# Mutational analysis of a minibinder designed against RraB

The target is the ribonuclease E inhibitor RraB from the PVC group of bacteria.

Target sequence: MAGNADRYTRRVNNDLPNDADGDAIRRLINDGADLARPMRIDFHIAAPNERSAETIAQAATHLGYHARTYKDSDDAWTTQCSTRTLLTYQTVIAIQAELHALAEPHDGYIDGWGSFGNHQAD

Starting minibinder: DTVTVTMGFAKRRGESEALRVTIPREALTDDLEAVARVVRELRSDLSERTAEEFAREILERAAA

Folding the sequences together gives this model.
């Protein structure tokens, strides 16, 4: 029933902090995301080279993320760590902190997150 | 006649954005690189990585 999901999503919207993470969640809500249902969330870790990016990806995989590496430039790589879960402010803050700590020994750092939401264009 | 996907995201420096890509349905093939090229042609401001991410999502939705 859509009524409970809509009430939950509106409640979350009203309580979101006014920062980048809260704003991103608000934008997903405005595009039709249903926060009562899981969605894929992609976290981006910046790394200085391929070895660091791949090592971070292996570590993230051991934690249960789906990890993919990208070369952005000769001196800039990205490890994208994806998980499917309920999107909440606390969850994105917690995962960013976890991935930052995982990246730090390999000269990487968390660079943000994104999602395509869970609105299906039927 | 079109497919639209939107990505919302937050960046490390405290920025947030929403990126929206709309492609014609006839551009929808099973060739990821071809779809990514169409995305870049329509949104030349997107990096190769971001365009590939959109292309993967577009193809995933088309397969469902």
């Amino acid at each position: 029933m859509a009524g409970n999901a809509d009430r939950y999503t509106r409640r979350v919207n009203n309580d979101l902090p006014n920062d980048a993470d809260g704003d991103a969640i608000r934008r997903l809500i405005n595009d039709g995301a249903d926060l009562a249902r899981p969605m894929r969330i992609d976290f981006h870790i910046a790394a200085p080279n391929e070895r660091s990016a791949e090592t971070i990806a292996q570590a993230a995989t051991h934690l249960g993320y789906h990890a993919r590496t990208y070369k952005d430039s000769d001196d800039a790589w990205t490890t994208q760590c994806s998980t499917r879960t309920l999107l909440t402010y606390q969850t994105v803050i917690a995962i960013q902190a976890e991935l930052h700590a995982l990246a730090e020994p390999h000269d990487g750092y968390i660079d943000g997150w994104g999602s395509f939401g869970n609105h299906q264009a039927d | 006649d079109t497919v639209t996907v939107t990505m919302g995201f937050a960046k490390r420096r405290g920025e947030s954005e929403a990126l929206r890509v709309t492609i014609p349905r006839e551009a929808l093939t099973d060739d990821l690189e071809a779809v990514a090229r169409v995305v870049r042609e329509l949104r030349s401001d997107l990096s190769e990585r971001t365009a590939e991410e959109f292309a993967r999502e577009i193809l995933e939705r088309a397969a469902a």

All structures here are computed, and the effect of each mutation is inferred from them rather than measured.

## 1. Arg12→His

Arg12, in a binder loop, rests against the target's Tyr109 and Asp111 and shares a backbone hydrogen bond with the latter. Histidine is predicted to be neutral, so the starting design remains the parent sequence. His12 keeps only the packing against Asp111, suggesting that the other contacts are dispensable.

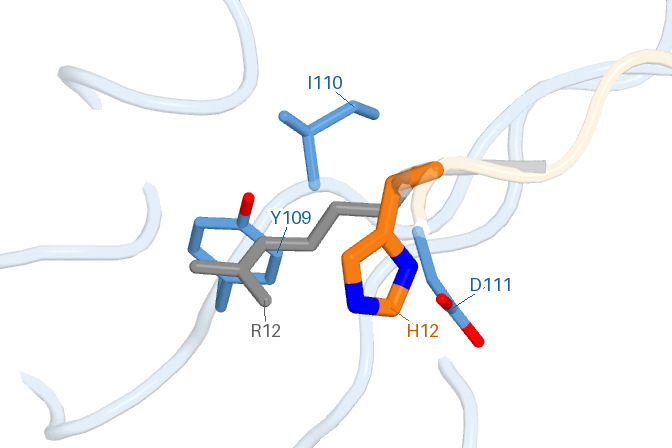
Arg12→His beside target Tyr109, Ile110 and Asp111, with the old side chain in gray, the new one in orange and target residues in blue. Throughout, dashed lines are the polar contacts of just the one model drawn; the text follows the consensus of the predictions, so the two can differ.

## 2. Glu53→His

Glu53, on the binder's second helix, grazes the target's His44, Tyr70, Gln80 and Phe116. With histidine, computed binding goes down. The binder cannot be placed with confidence, so any explanation is tentative, but a rigid ring may fit poorly here.

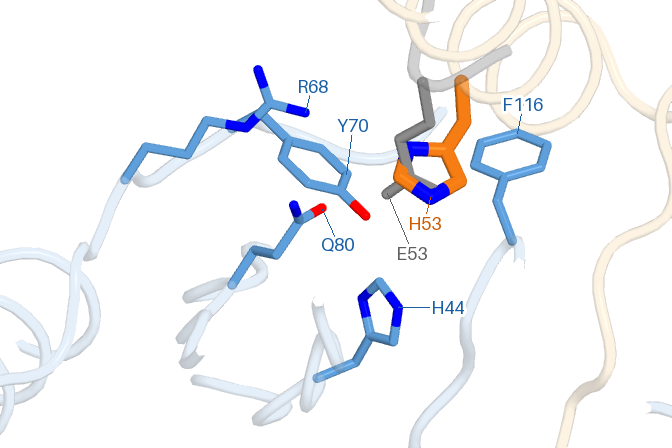
Glu53→His near target His44, Arg68, Tyr70, Gln80 and Phe116.

## 3. Phe54→Ile

The neighboring Phe54 lies against Phe116 in a target loop. Isoleucine is predicted to be deleterious. No reliable complex emerges; a shorter, branched side chain may be unable to replace the contact between two aromatic rings.

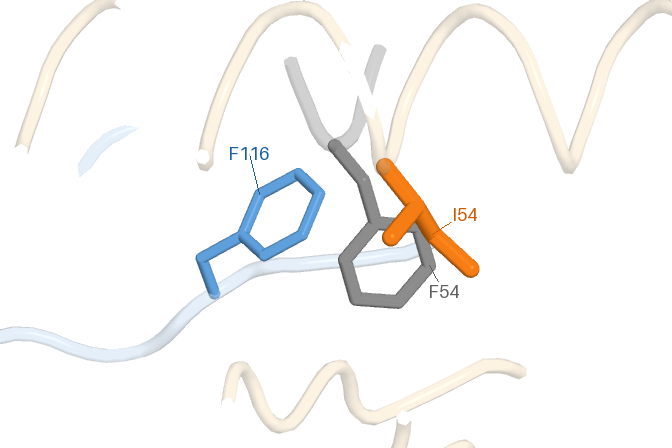
Phe54→Ile beside target Phe116.

## 4. Glu60→Pro

Further along the helix, Glu60 forms a salt bridge with the target's Arg40. Proline is computed to be unfavorable. The binding geometry becomes uncertain, plausibly because proline both removes the charge and lacks the backbone NH that a helix uses.

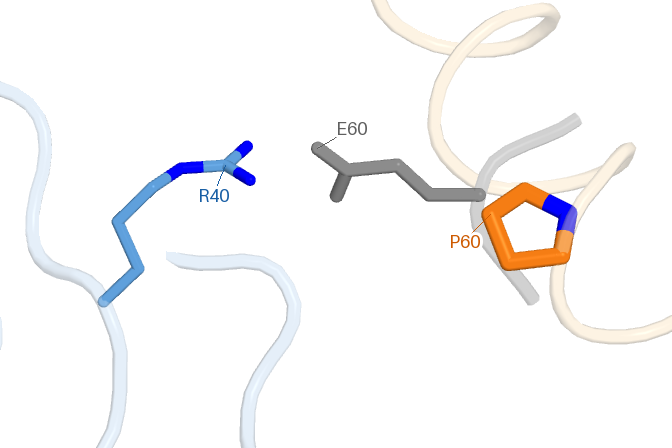
Glu60→Pro beside target Arg40.

## 5. Glu53→Lys

This step reverses the charge of Glu53, which only skims the target. Computed binding is essentially unchanged, and the mutation is not retained. Lys53 hydrogen-bonds to the target's His44, Tyr70 and Gln80 and touches Phe116. The site appears to accept a flexible polar chain of either charge.

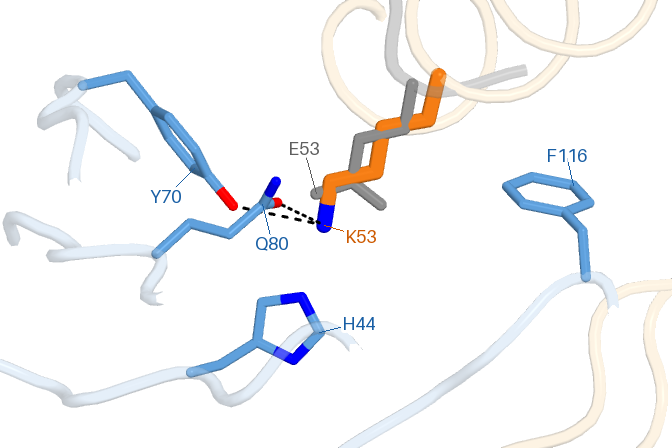
Glu53→Lys among target His44, Tyr70, Gln80 and Phe116.

## 6. Glu53→Trp

Tryptophan now replaces the same lightly engaged glutamate. The modelled interface deteriorates, and the binder's placement is again unreliable. Both rings tried here fare worse than glutamate or lysine, which points to shape and flexibility mattering more than the sign of the charge.

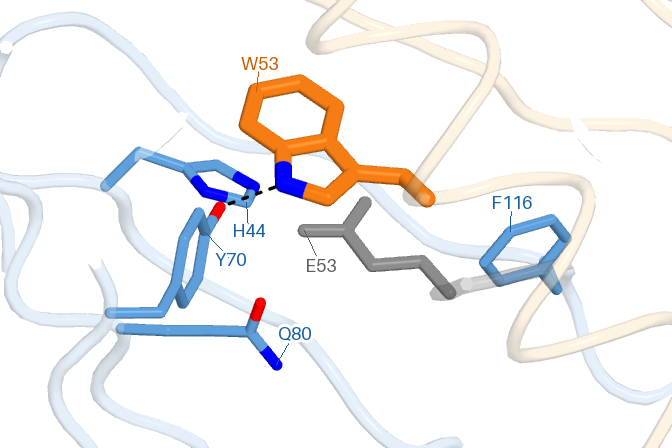
Glu53→Trp among target His44, Tyr70, Gln80 and Phe116.

## 7. Glu57→Asn

Glu57, also on the second helix, pairs with the target's Arg40 and leans on Phe116. Asparagine brings a predicted loss. There is no trustworthy structure to inspect, but a shorter, uncharged side chain cannot preserve the salt bridge.

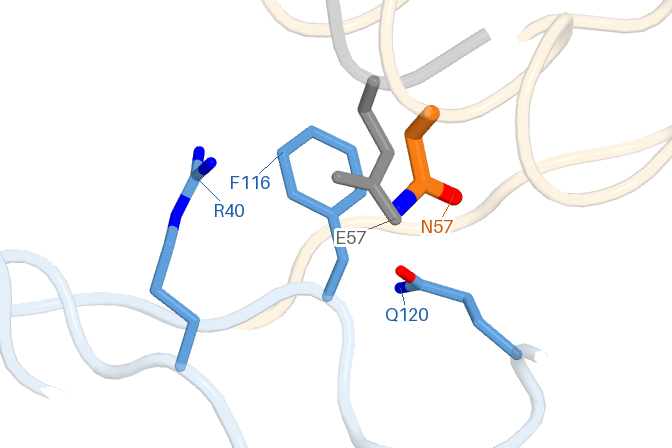
Glu57→Asn near target Arg40, Phe116 and Gln120.

## 8. Met7→His

Met7, in the binder's first strand, contacts the target's Phe116. Histidine leaves computed binding about level, and methionine stays. His7 touches the target's Gly114, Ser115 and Phe116 and hydrogen-bonds to the Ser115 backbone. The cost of shielding a polar ring from water may offset these additions.

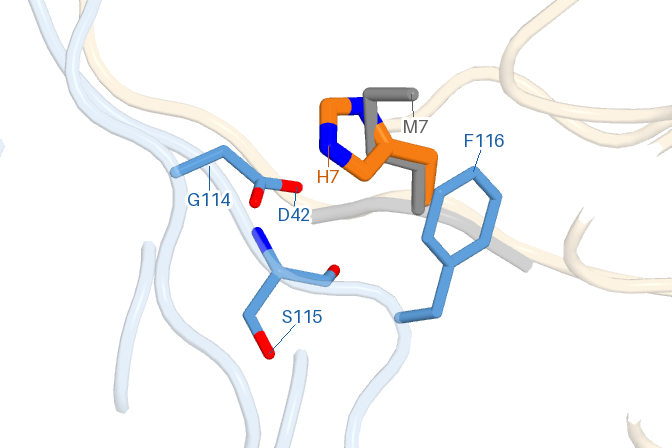
Met7→His near target Asp42, Gly114, Ser115 and Phe116.

## 9. Phe9→Met

Phe9, in the same strand, makes only glancing contact with the target's Ala24, Trp113 and Gly114. With methionine, the modelled interface improves, and this variant becomes the parent sequence. Met9 is just as peripheral, although binder Glu53 gains a hydrogen bond to target His44. Direct contacts do not explain the gain; the flexible side chain may let the binder settle differently.

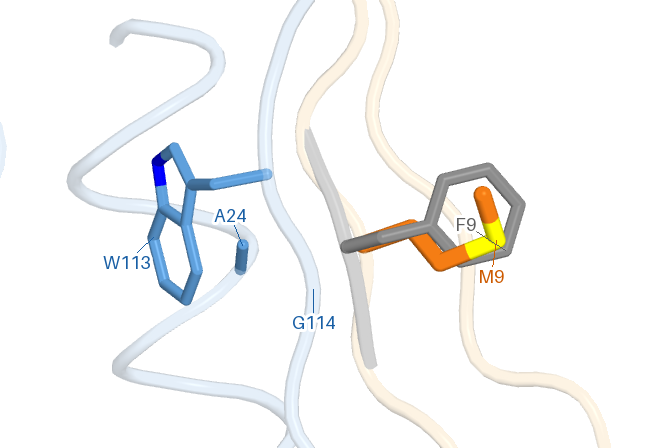
Phe9→Met near target Ala24, Trp113 and Gly114.

## 10. Arg56→Met

Arg56, on the second helix, lies against the target's Arg68 despite their shared positive charge. Methionine is predicted to be deleterious. Met56 has no persistent target contact, and the binder also loses the links from Glu53 to target His44 and from Glu60 to target Arg40. Arginine's packing and apparent support of its acidic neighbors may outweigh the repulsion.

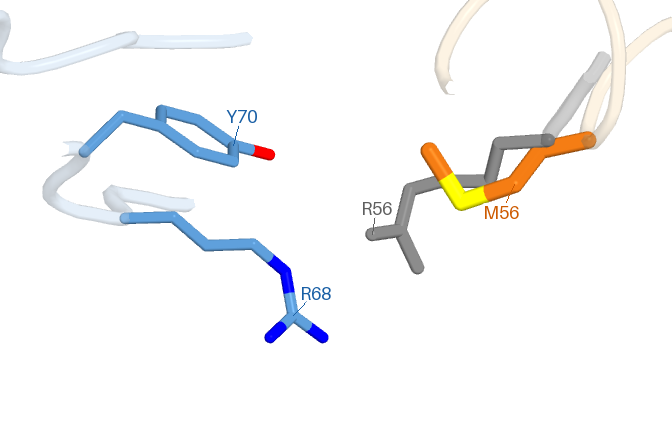
Arg56→Met near target Arg68 and Tyr70.

## 11. Ala18→Thr

Ala18, in the binder's second strand, touches Arg27 on a target helix. Threonine produces a large predicted gain and joins Met9 in the parent sequence. Thr18 hydrogen-bonds to Arg27. Its hydroxyl offers the arginine a partner that alanine's methyl group cannot, and its β-branched shape probably suits the strand.

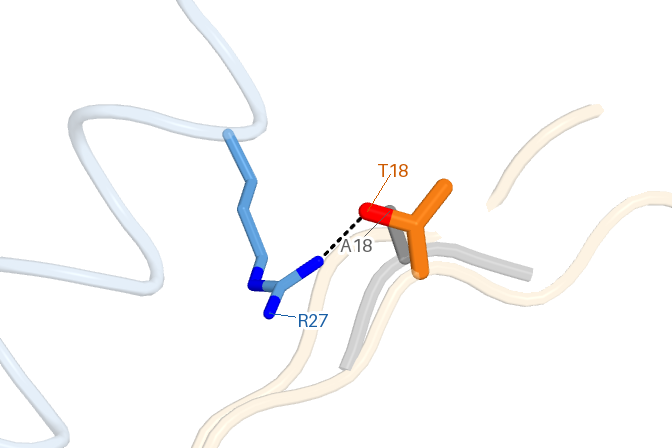
Ala18→Thr beside target Arg27.

## 12. Glu60→Pro

Proline is tried in the current parent sequence, where Glu60 still pairs with the target's Arg40. Computed binding goes down sharply. Pro60 makes no stable target contact, and hydrogen bonds from binder Thr18 to target Arg27 and from binder Arg61 to the target's Phe116 backbone disappear. Binder Arg49 gains one to target His44. Such scattered changes suggest that a distorted helix shifts the whole interface.

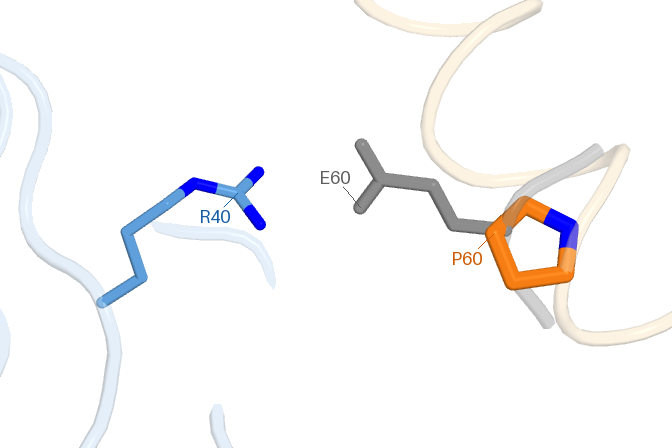
Glu60→Pro beside target Arg40.

## 13. Glu15→Arg

Glu15, in the second strand, only brushes the target's Ala20. The charge reversal is predicted to be neutral and is not carried forward. Arg15 is equally remote, so the position probably contributes little to recognition.

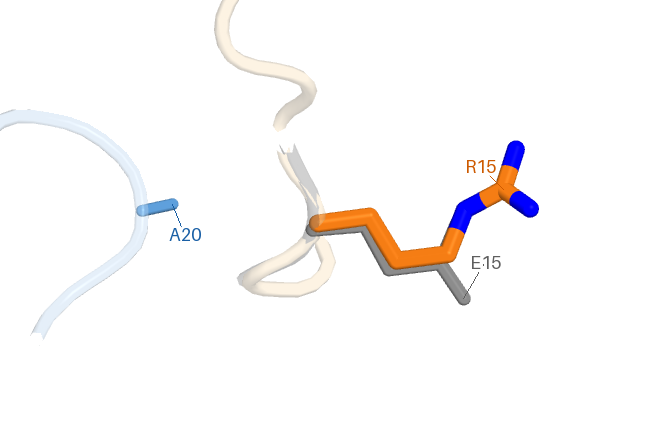
Glu15→Arg near target Ala20.

## 14. Gly8→Val

Gly8, in the first strand, shares a backbone hydrogen bond with the target's Ser115. Valine is computed to be favorable and enters the parent sequence. Val8 keeps that bond and adds packing against the target's Ala24, Arg27 and Leu28, while binder Arg61 now touches target Gln120. Valine likely fills space that glycine leaves beside the target helix, and may also stiffen the strand.

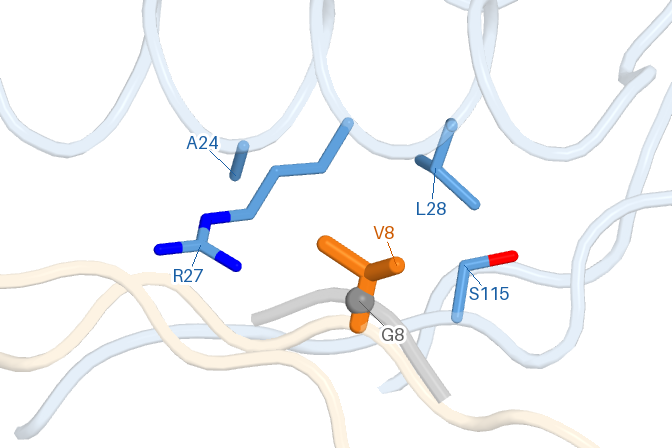
Gly8→Val among target Ala24, Arg27, Leu28 and Ser115.

## 15. Val5→Phe

Earlier in that strand, Val5 rests on the target's Phe116. Phenylalanine gives no appreciable predicted change, so valine remains. Phe5 contacts target Ala121 instead, and binder Arg61 leaves target Gln120. The larger side chain seems merely to trade contacts.

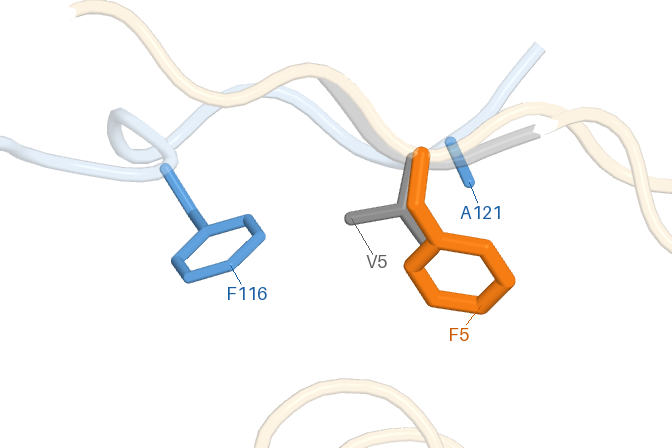
Val5→Phe near target Phe116 and Ala121.

## 16. Arg49→Ala

Arg49, on the second helix, lies across the target's Tyr70 and Thr78 and forms a salt bridge with Asp72. With alanine, the modelled interface deteriorates. Ala49 retains only the Tyr70 contact, which binder Glu52 loses, and binder Glu53 gives up target His44 and sits near the like-charged target Asp42. The long cationic side chain appears to anchor this part of the helix.

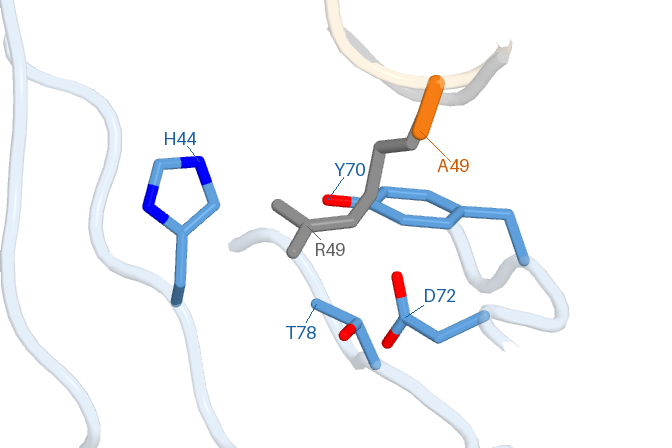
Arg49→Ala near target His44, Tyr70, Asp72 and Thr78.

## 17. Thr18→Tyr

Tyrosine replaces Thr18, the hydrogen-bond partner of the target's Arg27. The result is a predicted loss. Tyr18 packs against the target's Arg27 and Asp31 but hydrogen-bonds to Asp31 instead, and binder Arg61 parts from target Gln120. As with alanine, packing on Arg27 seems to be worth less than a hydrogen bond to it.

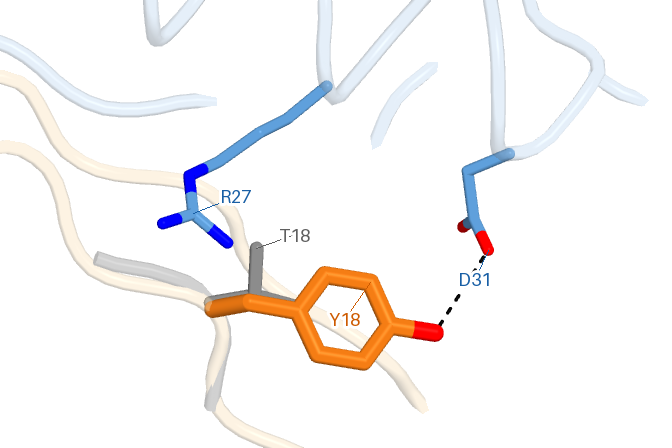
Thr18→Tyr beside target Arg27 and Asp31.

## 18. Glu57→Gln

Glutamine preserves the length of Glu57, which contacts the target's Arg40 and Phe116, while removing its charge. The mutation is predicted to be strongly deleterious. Gln57 still touches Phe116, but neither it nor binder Glu60 forms a salt bridge with Arg40. Binder Glu53 leaves target His44 for Arg40 and Tyr70, coming near the acidic target Asp42, and binder Glu52 loses Tyr70. Together with the asparagine result, this implicates the negative charge at position 57.

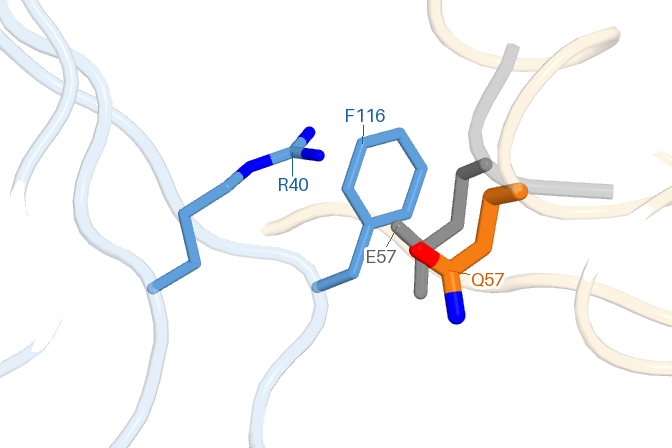
Glu57→Gln beside target Arg40 and Phe116.

## 19. Arg49→Glu

This step reverses the charge of Arg49, which engages the target's Tyr70, Asp72 and Thr78. Computed binding goes down. Glu49 keeps Tyr70 and pairs with target Arg68 in place of Asp72. Binder Glu52 loses Tyr70, while binder Glu53 loses its hydrogen bonds to target His44 and Gln80 and approaches target Asp42. The resemblance to the alanine variant suggests that the new salt bridge cannot replace arginine's anchoring role.

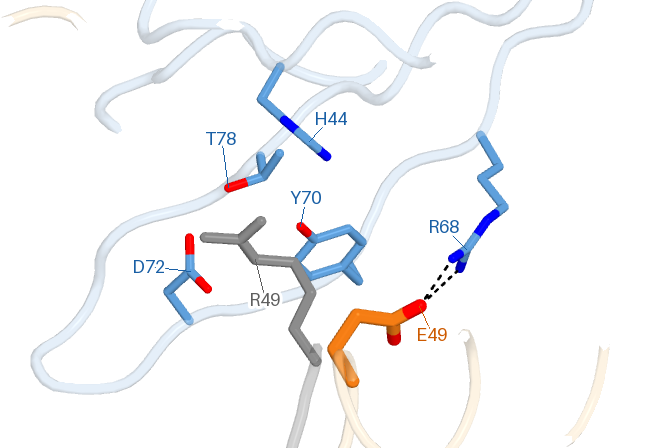
Arg49→Glu near target His44, Arg68, Tyr70, Asp72 and Thr78.

## The resulting design and what the predictions favor

The best design combines Gly8→Val, Phe9→Met and Ala18→Thr. Its interface is modelled with confidence, and its computed binding is far above that of the starting design.

Final sequence: DTVTVTMVMAKRRGESETLRVTIPREALTDDLEAVARVVRELRSDLSERTAEEFAREILERAAA

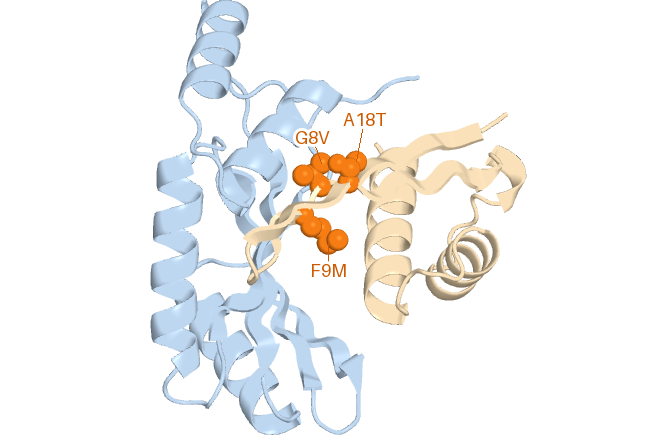
The final complex, with the target in pale blue, the binder in pale orange and the side chains that differ from the start as orange spheres.

Along the binder's strands, the predictions favor backbone pairing from positions 8 and 10 to the target's Ser115 and Trp113, supplemented by compact side chains. Valine at 8 fits against the target's Ala24, Arg27 and Leu28, and threonine at 18 hydrogen-bonds to target Arg27, outperforming both alanine and tyrosine. Methionine is preferred to phenylalanine at 9, apparently for indirect reasons. Positions 5, 7, 12 and 15 each tolerate the one substitution tried.

Along the second helix, the predictions favor matching the target's charges: arginine at 49 for Asp72, and glutamates at 57 and 60 for Arg40. They also favor phenylalanine at 54 against target Phe116, a flexible polar residue at 53, and arginine at 56 despite the nearby target Arg68. The changes to avoid are neutralizing position 57, truncating or reversing the charge at 49, placing a ring at 53 and introducing proline at 60.